# Editing a nanobody against a DUF3293 domain-containing protein

The target is a DUF3293 domain-containing protein from Nevskiaceae, or possibly one domain of it. The binding site combines its N-terminal strand, the helix that follows, and a loop from the middle of the chain.

Target sequence: MNIKIDRQKLEEAYNNTDYRVLLPRNALTLRIGEYDAAAESSLFKHCDIQESWAIITPCNPNSEKTDDDANLAALTRLRQELEVVGLRYFTAINQSPDGEWPEHGYLVADPEPAKAKALGRRYRQNAFVSGTKGEAPKLIWLL

Starting nanobody (VHH): QVQLQESGGGLVQPGGSLRLSCAASGTILSKNSVGWYRQAPGKERELVASIIIYDVKAYAESVEGRFTISRDNVKNTLYLQMNSLKPEDTAMYYCRDGLTDSWGQGTQVTVSS

Predicted structure:
């Protein structure tokens, strides 16, 4: 049956989240709705991104808190899938400022939009974050 | 060992109200995704209401606006306030702790004139 989620409260939580991308020498922090040309330039250069990116997490399916071992197994499956399909990926950590459990995932370079949505749905995510060159990161709903 | 104990069910007239409680031990409800499910005779168990990450609440469309999920972190107890009850709400109601995938034994709600 259809489920009604308090989408406004969930969106508020996502908008207040730091989307951290771990690079070999540093980390970049991205935020929904905040365009930062310097961060974009650094991200696209270090990750060799041409047009777009998506941050996909397999953690906590359906936004339900899931134990660490299950989340780690899901991370391993996602990483292997990305390697099989030949998509470049980088470690990402989504951190709420209120001390919520961090969600590990991957920044995926230049995914086709349909592929990014399919990945998010496969891991039962309610939303993911995507960025396109010249635009602020935005939330993509999968509900 | 996780234990979940539901209470508060009963027989009620259409339009009436009930408040279900789920007392928990061996787990901390405030740290987990938790919820209420129901199963009517001959039907599959279905989600009624849950509290997920960021304290976000979710409801089945059929109960939205009539039911309210809440929890008391001091008492480690989950609640379901059910208002404007309909005969279609007749079911066994179960409490679930999603992290441990633990279920209570259920409490019967019967809405009949």
């Amino acid at each position: 049956m259809n489920i009604k989620i308090d989408r406004q409260k969930l969106e508020e939580a996502y908008n207040n989240t730091d989307y951290r991308v771990l690079l070999p020498r540093n980390a970049l922090t991205l935020r929904i709705g905040e365009y930062d040309a310097a961060a974009e330039s650094s991200l696209f250069k270090h990750c060799d991104i041409q047009e777009s990116w998506a941050i996909i997490t397999p953690c906590n399916p359906n936004s339900e808190k899931t134990d660490d071992d299950a989340n780690l197994a899901a991370l391993t499956r996602l990483r292997q899938e990305l390697e099989v399909v030949g998509l470049r990926y980088f470690t990402a950590i989504n951190q709420s400022p209120d001390g919520e459990w961090p969600e590990h995932g991957y920044l995926v370079a230049d995914p086709e939009p349909a592929k990014a949505k399919a990945l998010g749905r496969r891991y039962r995510q309610n939303a993911f974050v995507s960025g396109t060159k010249g635009e602020a990161p935005k939330l993509i709903w999968l509900l | 060992q996780v234990q979940l104990q539901e209470s508060g069910g009963g027989l009620v007239q259409p339009g009436g109200s009930l408040r279900l409680s789920c007392a928990a031990s061996g787990t901390i409800l405030s740290k987990n995704s938790v919820g209420w499910y129901r199963q009517a005779p001959g039907k599959e168990r279905e989600l009624v209401a849950s509290i997920i990450i960021y304290d976000v609440k979710a409801y089945a469309e059929s109960v939205e606006g009539r039911f309210t999920i809440s929890r008391d972190n001091v008492k480690n107890t989950l609640y379901l306030q059910m208002n404007s009850l309909k005969p279609e709400d007749t079911a066994m109601y179960y409490c679930r702790d999603g992290l441990t995938d633990s279920w209570g034994q259920g409490t019967q709600v019967t809405v009949s004139s």

All structures and binding outcomes here are computed, and none is measured. Residues are numbered sequentially along each chain, not by an antibody scheme.

In the starting design, CDR2 and the adjoining framework run alongside the target's N-terminal segment, with binder K57, Y59 and E61 making backbone hydrogen bonds to target D6, K4 and N2. Binder Y54 and V56 rest on the helix, while binder S33, I52, I53 and L99 meet the target loop from S63 to D67. This design is the first running best.

## Y54K

The complex formed with the binder bearing Y54K is predicted to be looser than with the running best. In CDR2, Y54 lies against L10 and A13 of the target helix. Lysine keeps A13, reaches target W101 and hydrogen-bonds to target T17, but leaves L10. Binder I53 also loses its packing on target E64 and K65, and binder D55 its backbone hydrogen bond to target K9. A broad ring probably covers this nonpolar patch better than a flexible, charged chain.

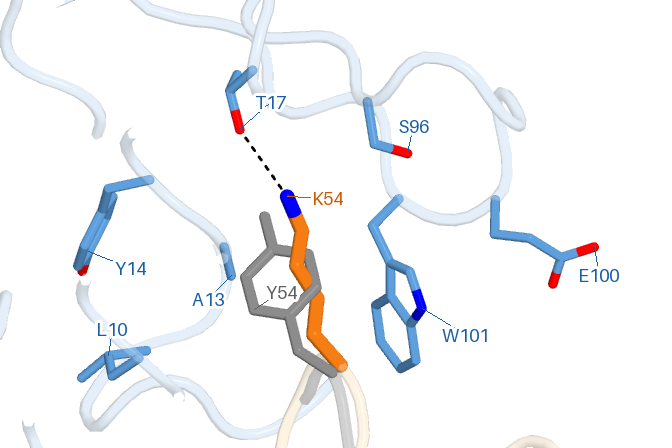
Y54K near target L10, A13, T17 and W101, with the old side chain gray, the new one orange and target residues blue. In every panel, a dashed line is a polar contact in that particular model; some don't hold up in repeat predictions, and the text doesn't count them.

## K57P/A58I

Variant K57P/A58I shows a large loss in predicted affinity. In the running best, these CDR2 residues bond to the backbone of target D6 and touch target I5, respectively. The variant cannot be placed reliably, so its contacts are unknown. Proline lacks the amide hydrogen used in strand pairing, and isoleucine may crowd I5; either could be responsible.

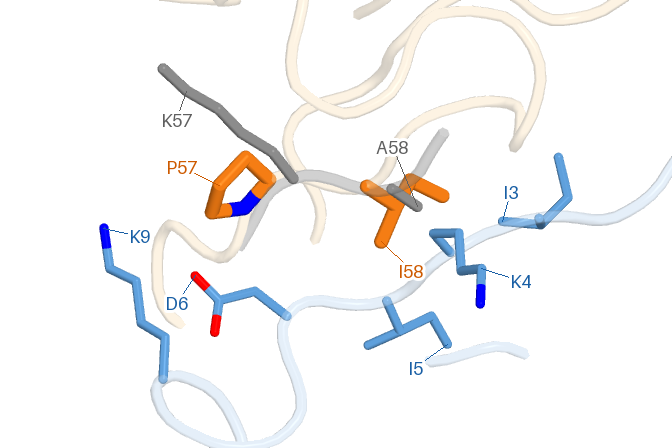
K57P and A58I beside target I3, K4, I5 and D6.

## I52R/Y54G/K57P

With I52R/Y54G/K57P in place, the target is expected to be engaged far worse than by the running best. These CDR2 positions ordinarily meet all three parts of the target site: S63 and E64 in the loop, L10 and A13 in the helix, and D6 at the strand's end. No dependable arrangement emerges. Removing the ring and introducing proline are both plausible costs, but no edit can be judged separately.

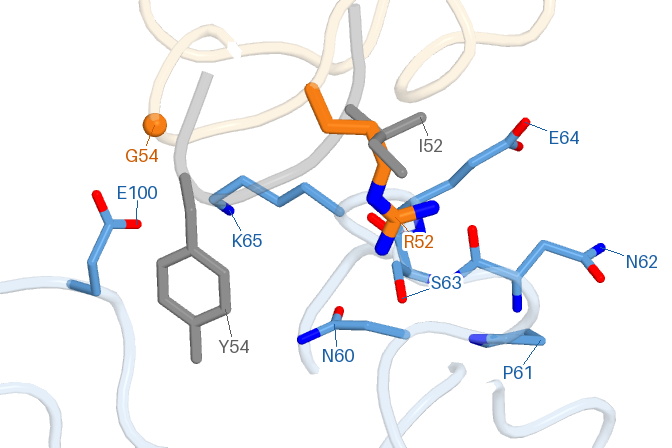
I52R and Y54G, with the variant laid onto the earlier design's pose, near target N62, S63, E64 and K65.

## S33A/Y59F

If S33A/Y59F is made, binding is predicted to be much poorer. Each edit removes a hydroxyl, and the resulting complex is uncertain. Binder S33, in CDR1, touches target E64 and hydrogen-bonds to the backbone of target K65, a bond that alanine's side chain cannot make. Binder Y59 holds target K4 through its backbone, which phenylalanine retains. Chemistry thus casts more suspicion on S33A, though the design does not isolate it.

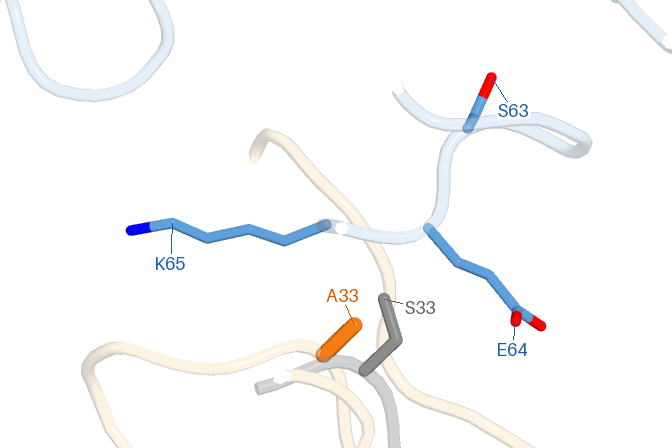
S33A beside target S63, E64 and K65.

## I52Q

The binder bearing I52Q forms a complex that is computed to be looser than that of the running best. Binder I52 sits against target S63 and E64, whereas glutamine yields no trustworthy placement. It may give up the branched side chain's packing without finding a polar partner in return.

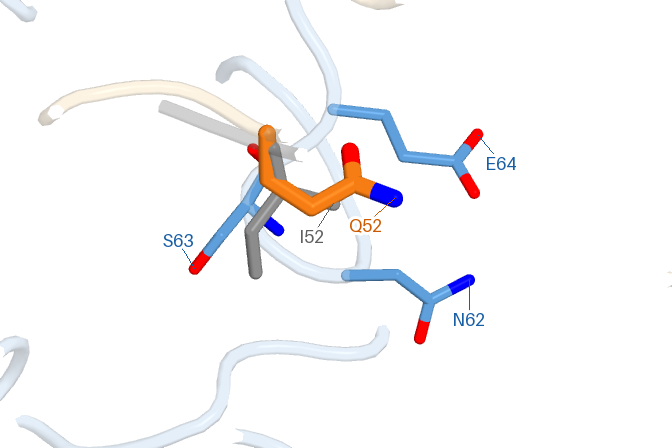
I52Q beside target N62, S63 and E64.

## I28T

Variant I28T shows essentially no change in predicted affinity. Neither isoleucine nor threonine makes a lasting contact with the target from this CDR1 position, which probably explains the indifference. The edit is not kept.

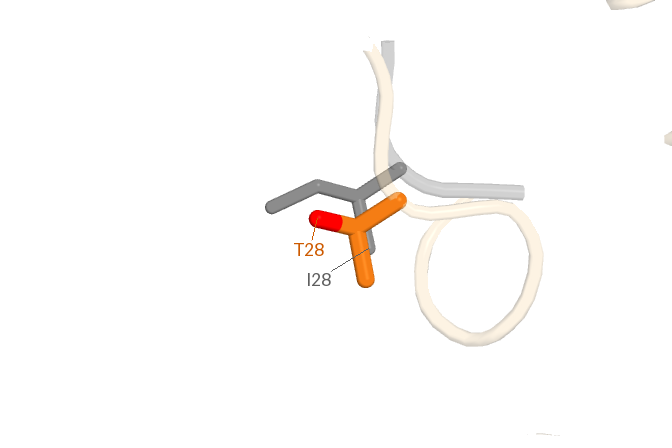
I28T, with no target residue close enough to be drawn.

## Y54E/K57I/Y59F

With Y54E/K57I/Y59F in place, modelled engagement is far worse than for the running best. The original CDR2 residues cover target L10 and A13 and pair with the backbones of target D6 and K4; where their replacements lie is unresolved. A carboxylate would be a poor match for the nonpolar helix patch, consistent with Y54K, but the other edits may contribute.

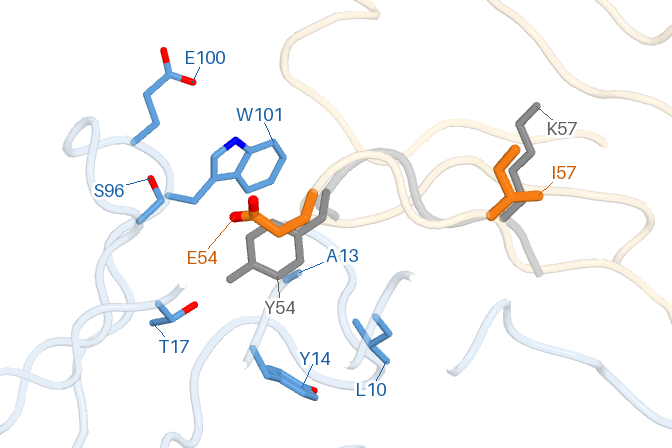
Y54E and K57I, shown with target L10, A13, Y14 and W101.

## L99D

If L99D is made, binding is expected to be poorer. Binder L99, in CDR3, lies across target K65, T66 and D67. The variant has no reliable geometry, but aspartate offers less nonpolar surface and may be repelled by D67, despite the lysine nearby. The starting design remains the running best.

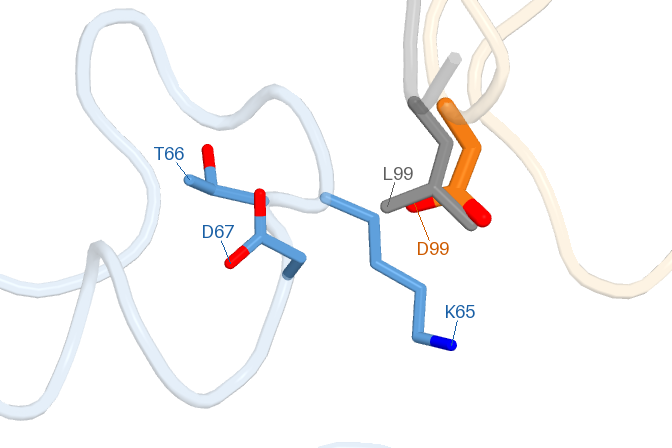
L99D beside target K65, T66 and D67.

## G98S

The complex with the binder bearing G98S is predicted to be tighter than with the running best. Glycine at this CDR3 position has no persistent target contact. Serine touches target E64 and hydrogen-bonds to the backbone of target K65, much as binder S33 does. This added hold on the loop appears to outweigh the loss of packing between binder I53 and target E64. G98S is carried forward.

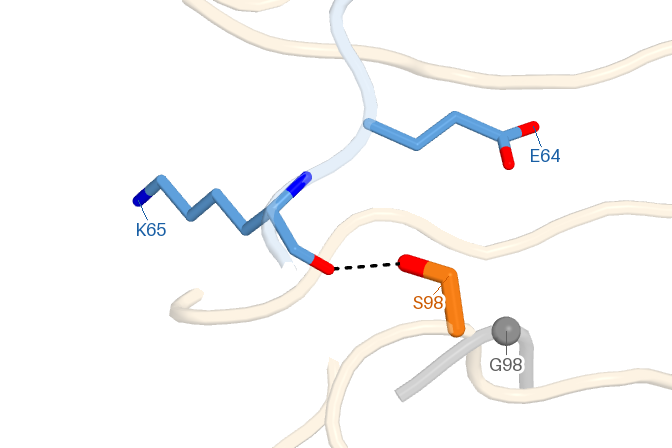
G98S beside target E64 and K65.

## I52R/K57T

Variant I52R/K57T brings a gain in predicted affinity. Arginine preserves isoleucine's packing on target S63 and E64, reaches target N62 and bonds to its backbone, and forms a salt bridge with target E64. Threonine keeps the backbone pairing with target D6, and neighboring binder V56 gains contact with target I5.

Arginine's reach and positive charge, which glutamine lacks, offer a reasonable explanation. Threonine also suits extended strands, however, so the credit cannot be divided. Both edits join G98S in the running best.

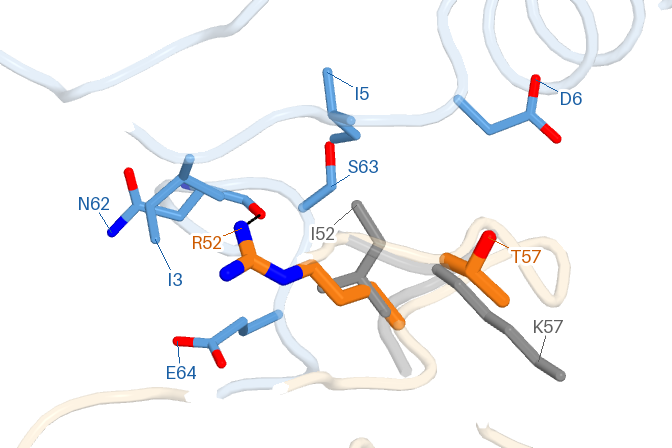
I52R and K57T with target I5, D6, N62, S63 and E64.

## K31H/S33D

With K31H/S33D in place, the target is predicted to be held far less well. In the running best, CDR1 residue K31 forms a salt bridge with target E100, and binder S33 bonds to the backbone of target K65. The variant finds no convincing position. Histidine would probably weaken the salt bridge, while aspartate would bring a negative charge close to target E64.

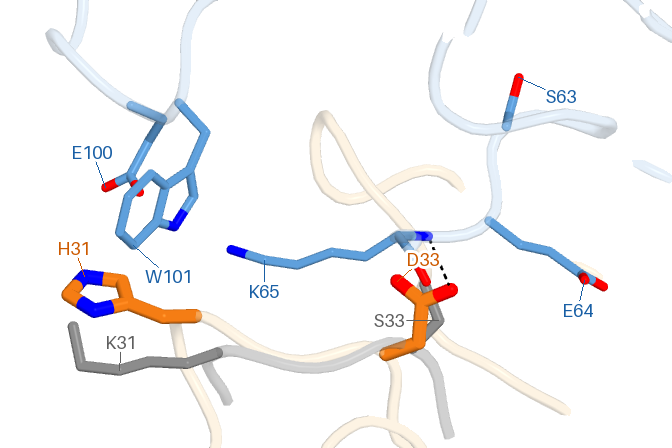
K31H and S33D near target E64, K65 and E100.

## I53L/D55V

If I53L/D55V is made, computed binding is much poorer. In CDR2, I53 pairs with the backbone of target S63 and touches target S63 and K65, while the backbone of D55 bonds to target K9. The new contacts cannot be established. Both backbone bonds remain chemically possible, but valine may disfavor the local turn, and it removes a negative charge near K9. The share of each edit is unknown.

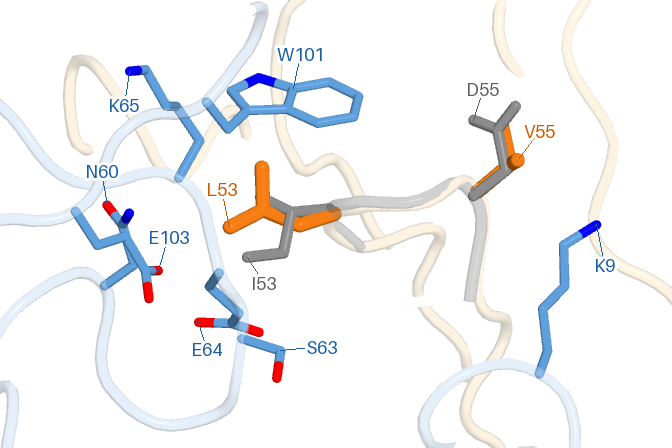
I53L and D55V with target K9, S63, E64 and K65.

## K31M/I53L/Y59W

The binder bearing K31M/I53L/Y59W is expected to form a tighter complex than the running best. Binder M31 gives up the salt bridge to target E100, but its backbone bonds to target K65. Binder L53 retains isoleucine's contacts and adds packing on target N60 and E64. Binder W59 keeps the backbone bond to target K4 and now lies against target K4, I5 and D6.

Broader packing on both loop and strand may explain the gain, although no edit is isolated. Leucine's acceptance here also suggests that D55V was the liability in the preceding design. All three edits are carried forward.

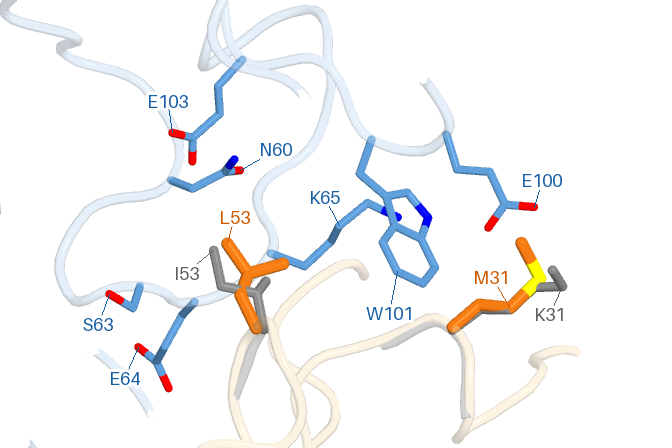
K31M and I53L near target N60, S63, E64, K65 and E100.

## S33L/S98N

Variant S33L/S98N suffers a large loss in predicted affinity. Both binder serines hydrogen-bond to the backbone of target K65. Leucine touches target E64 and K65 without that bond, and asparagine makes no sustained contact. Binder M31 also loses its bond to target K65, and binder L99 its packing on target K65 and T66. The larger side chains seem to prevent a close approach to the loop, though either could dominate.

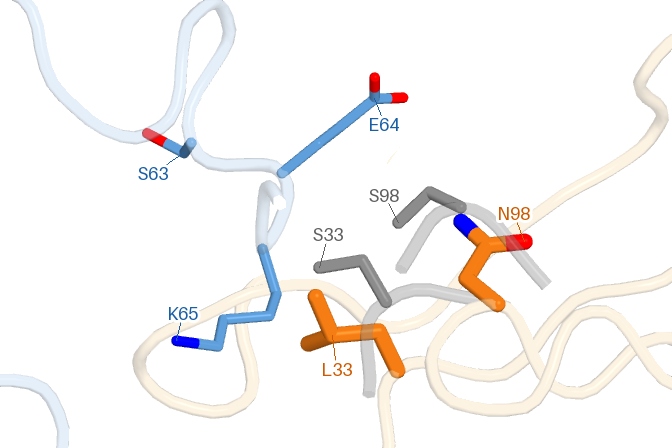
S33L and S98N beside target S63, E64 and K65.

## A58T

With A58T in place, predicted engagement is worse than for the running best. Both alanine and threonine contact target I5 from this CDR2 position. Elsewhere, binder R52 picks up packing on target N62, but binder M31 loses its bond to target K65 and binder L53 its contact with target E64. A branched side chain against the strand may shift the binder enough to disturb the loop contacts. Alanine is retained.

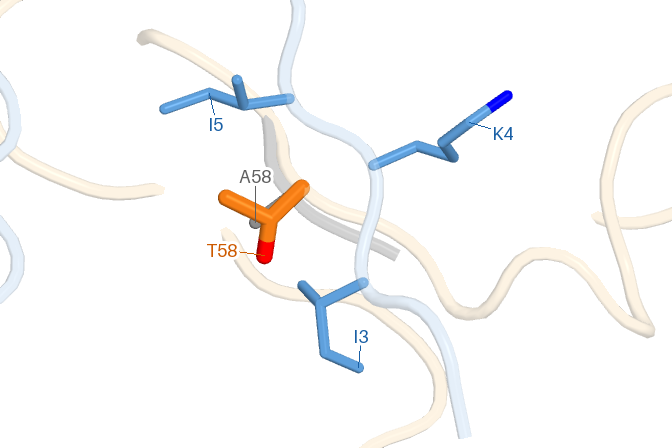
A58T beside target I3, K4 and I5.

## K31M/I52R/I53L/K57T/Y59W/G98S

The best design overall carries these six edits and is predicted to bind far better than the start, with a confidently modelled interface.

Final sequence: QVQLQESGGGLVQPGGSLRLSCAASGTILSMNSVGWYRQAPGKERELVASIRLYDVTAWAESVEGRFTISRDNVKNTLYLQMNSLKPEDTAMYYCRDSLTDSWGQGTQVTVSS

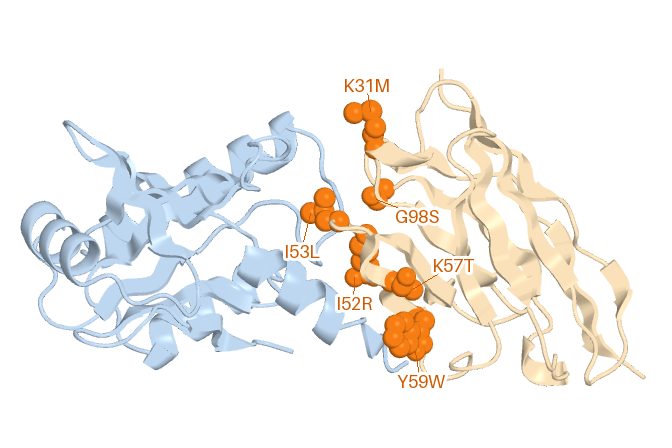
The whole final complex, with the target pale blue, the binder pale orange and the side chains that differ from the start as orange spheres.

## What the target asks of a binder

Along the target's N-terminal segment, the predictions favor backbone pairing through binder positions 57, 59 and 61. The preferred design has threonine at 57, a small alanine facing target I5 at 58, and a broad tryptophan at 59. On the helix, they favor nonpolar cover from binder Y54 and V56, with D55 retained near target K9.

At the loop, they favor small hydroxyl side chains at binder 33 and 98 to bond with the backbone of target K65, leucines at 53 and 99 for packing, and arginine at 52 opposite target E64. Of the retained edits, only G98S is supported in isolation.

The predictions disfavor lysine at binder 54, glutamine at 52, threonine at 58 and aspartate at 99. Combined edits also argue, less directly, against proline at 57, valine at 55 and replacing either loop-binding serine.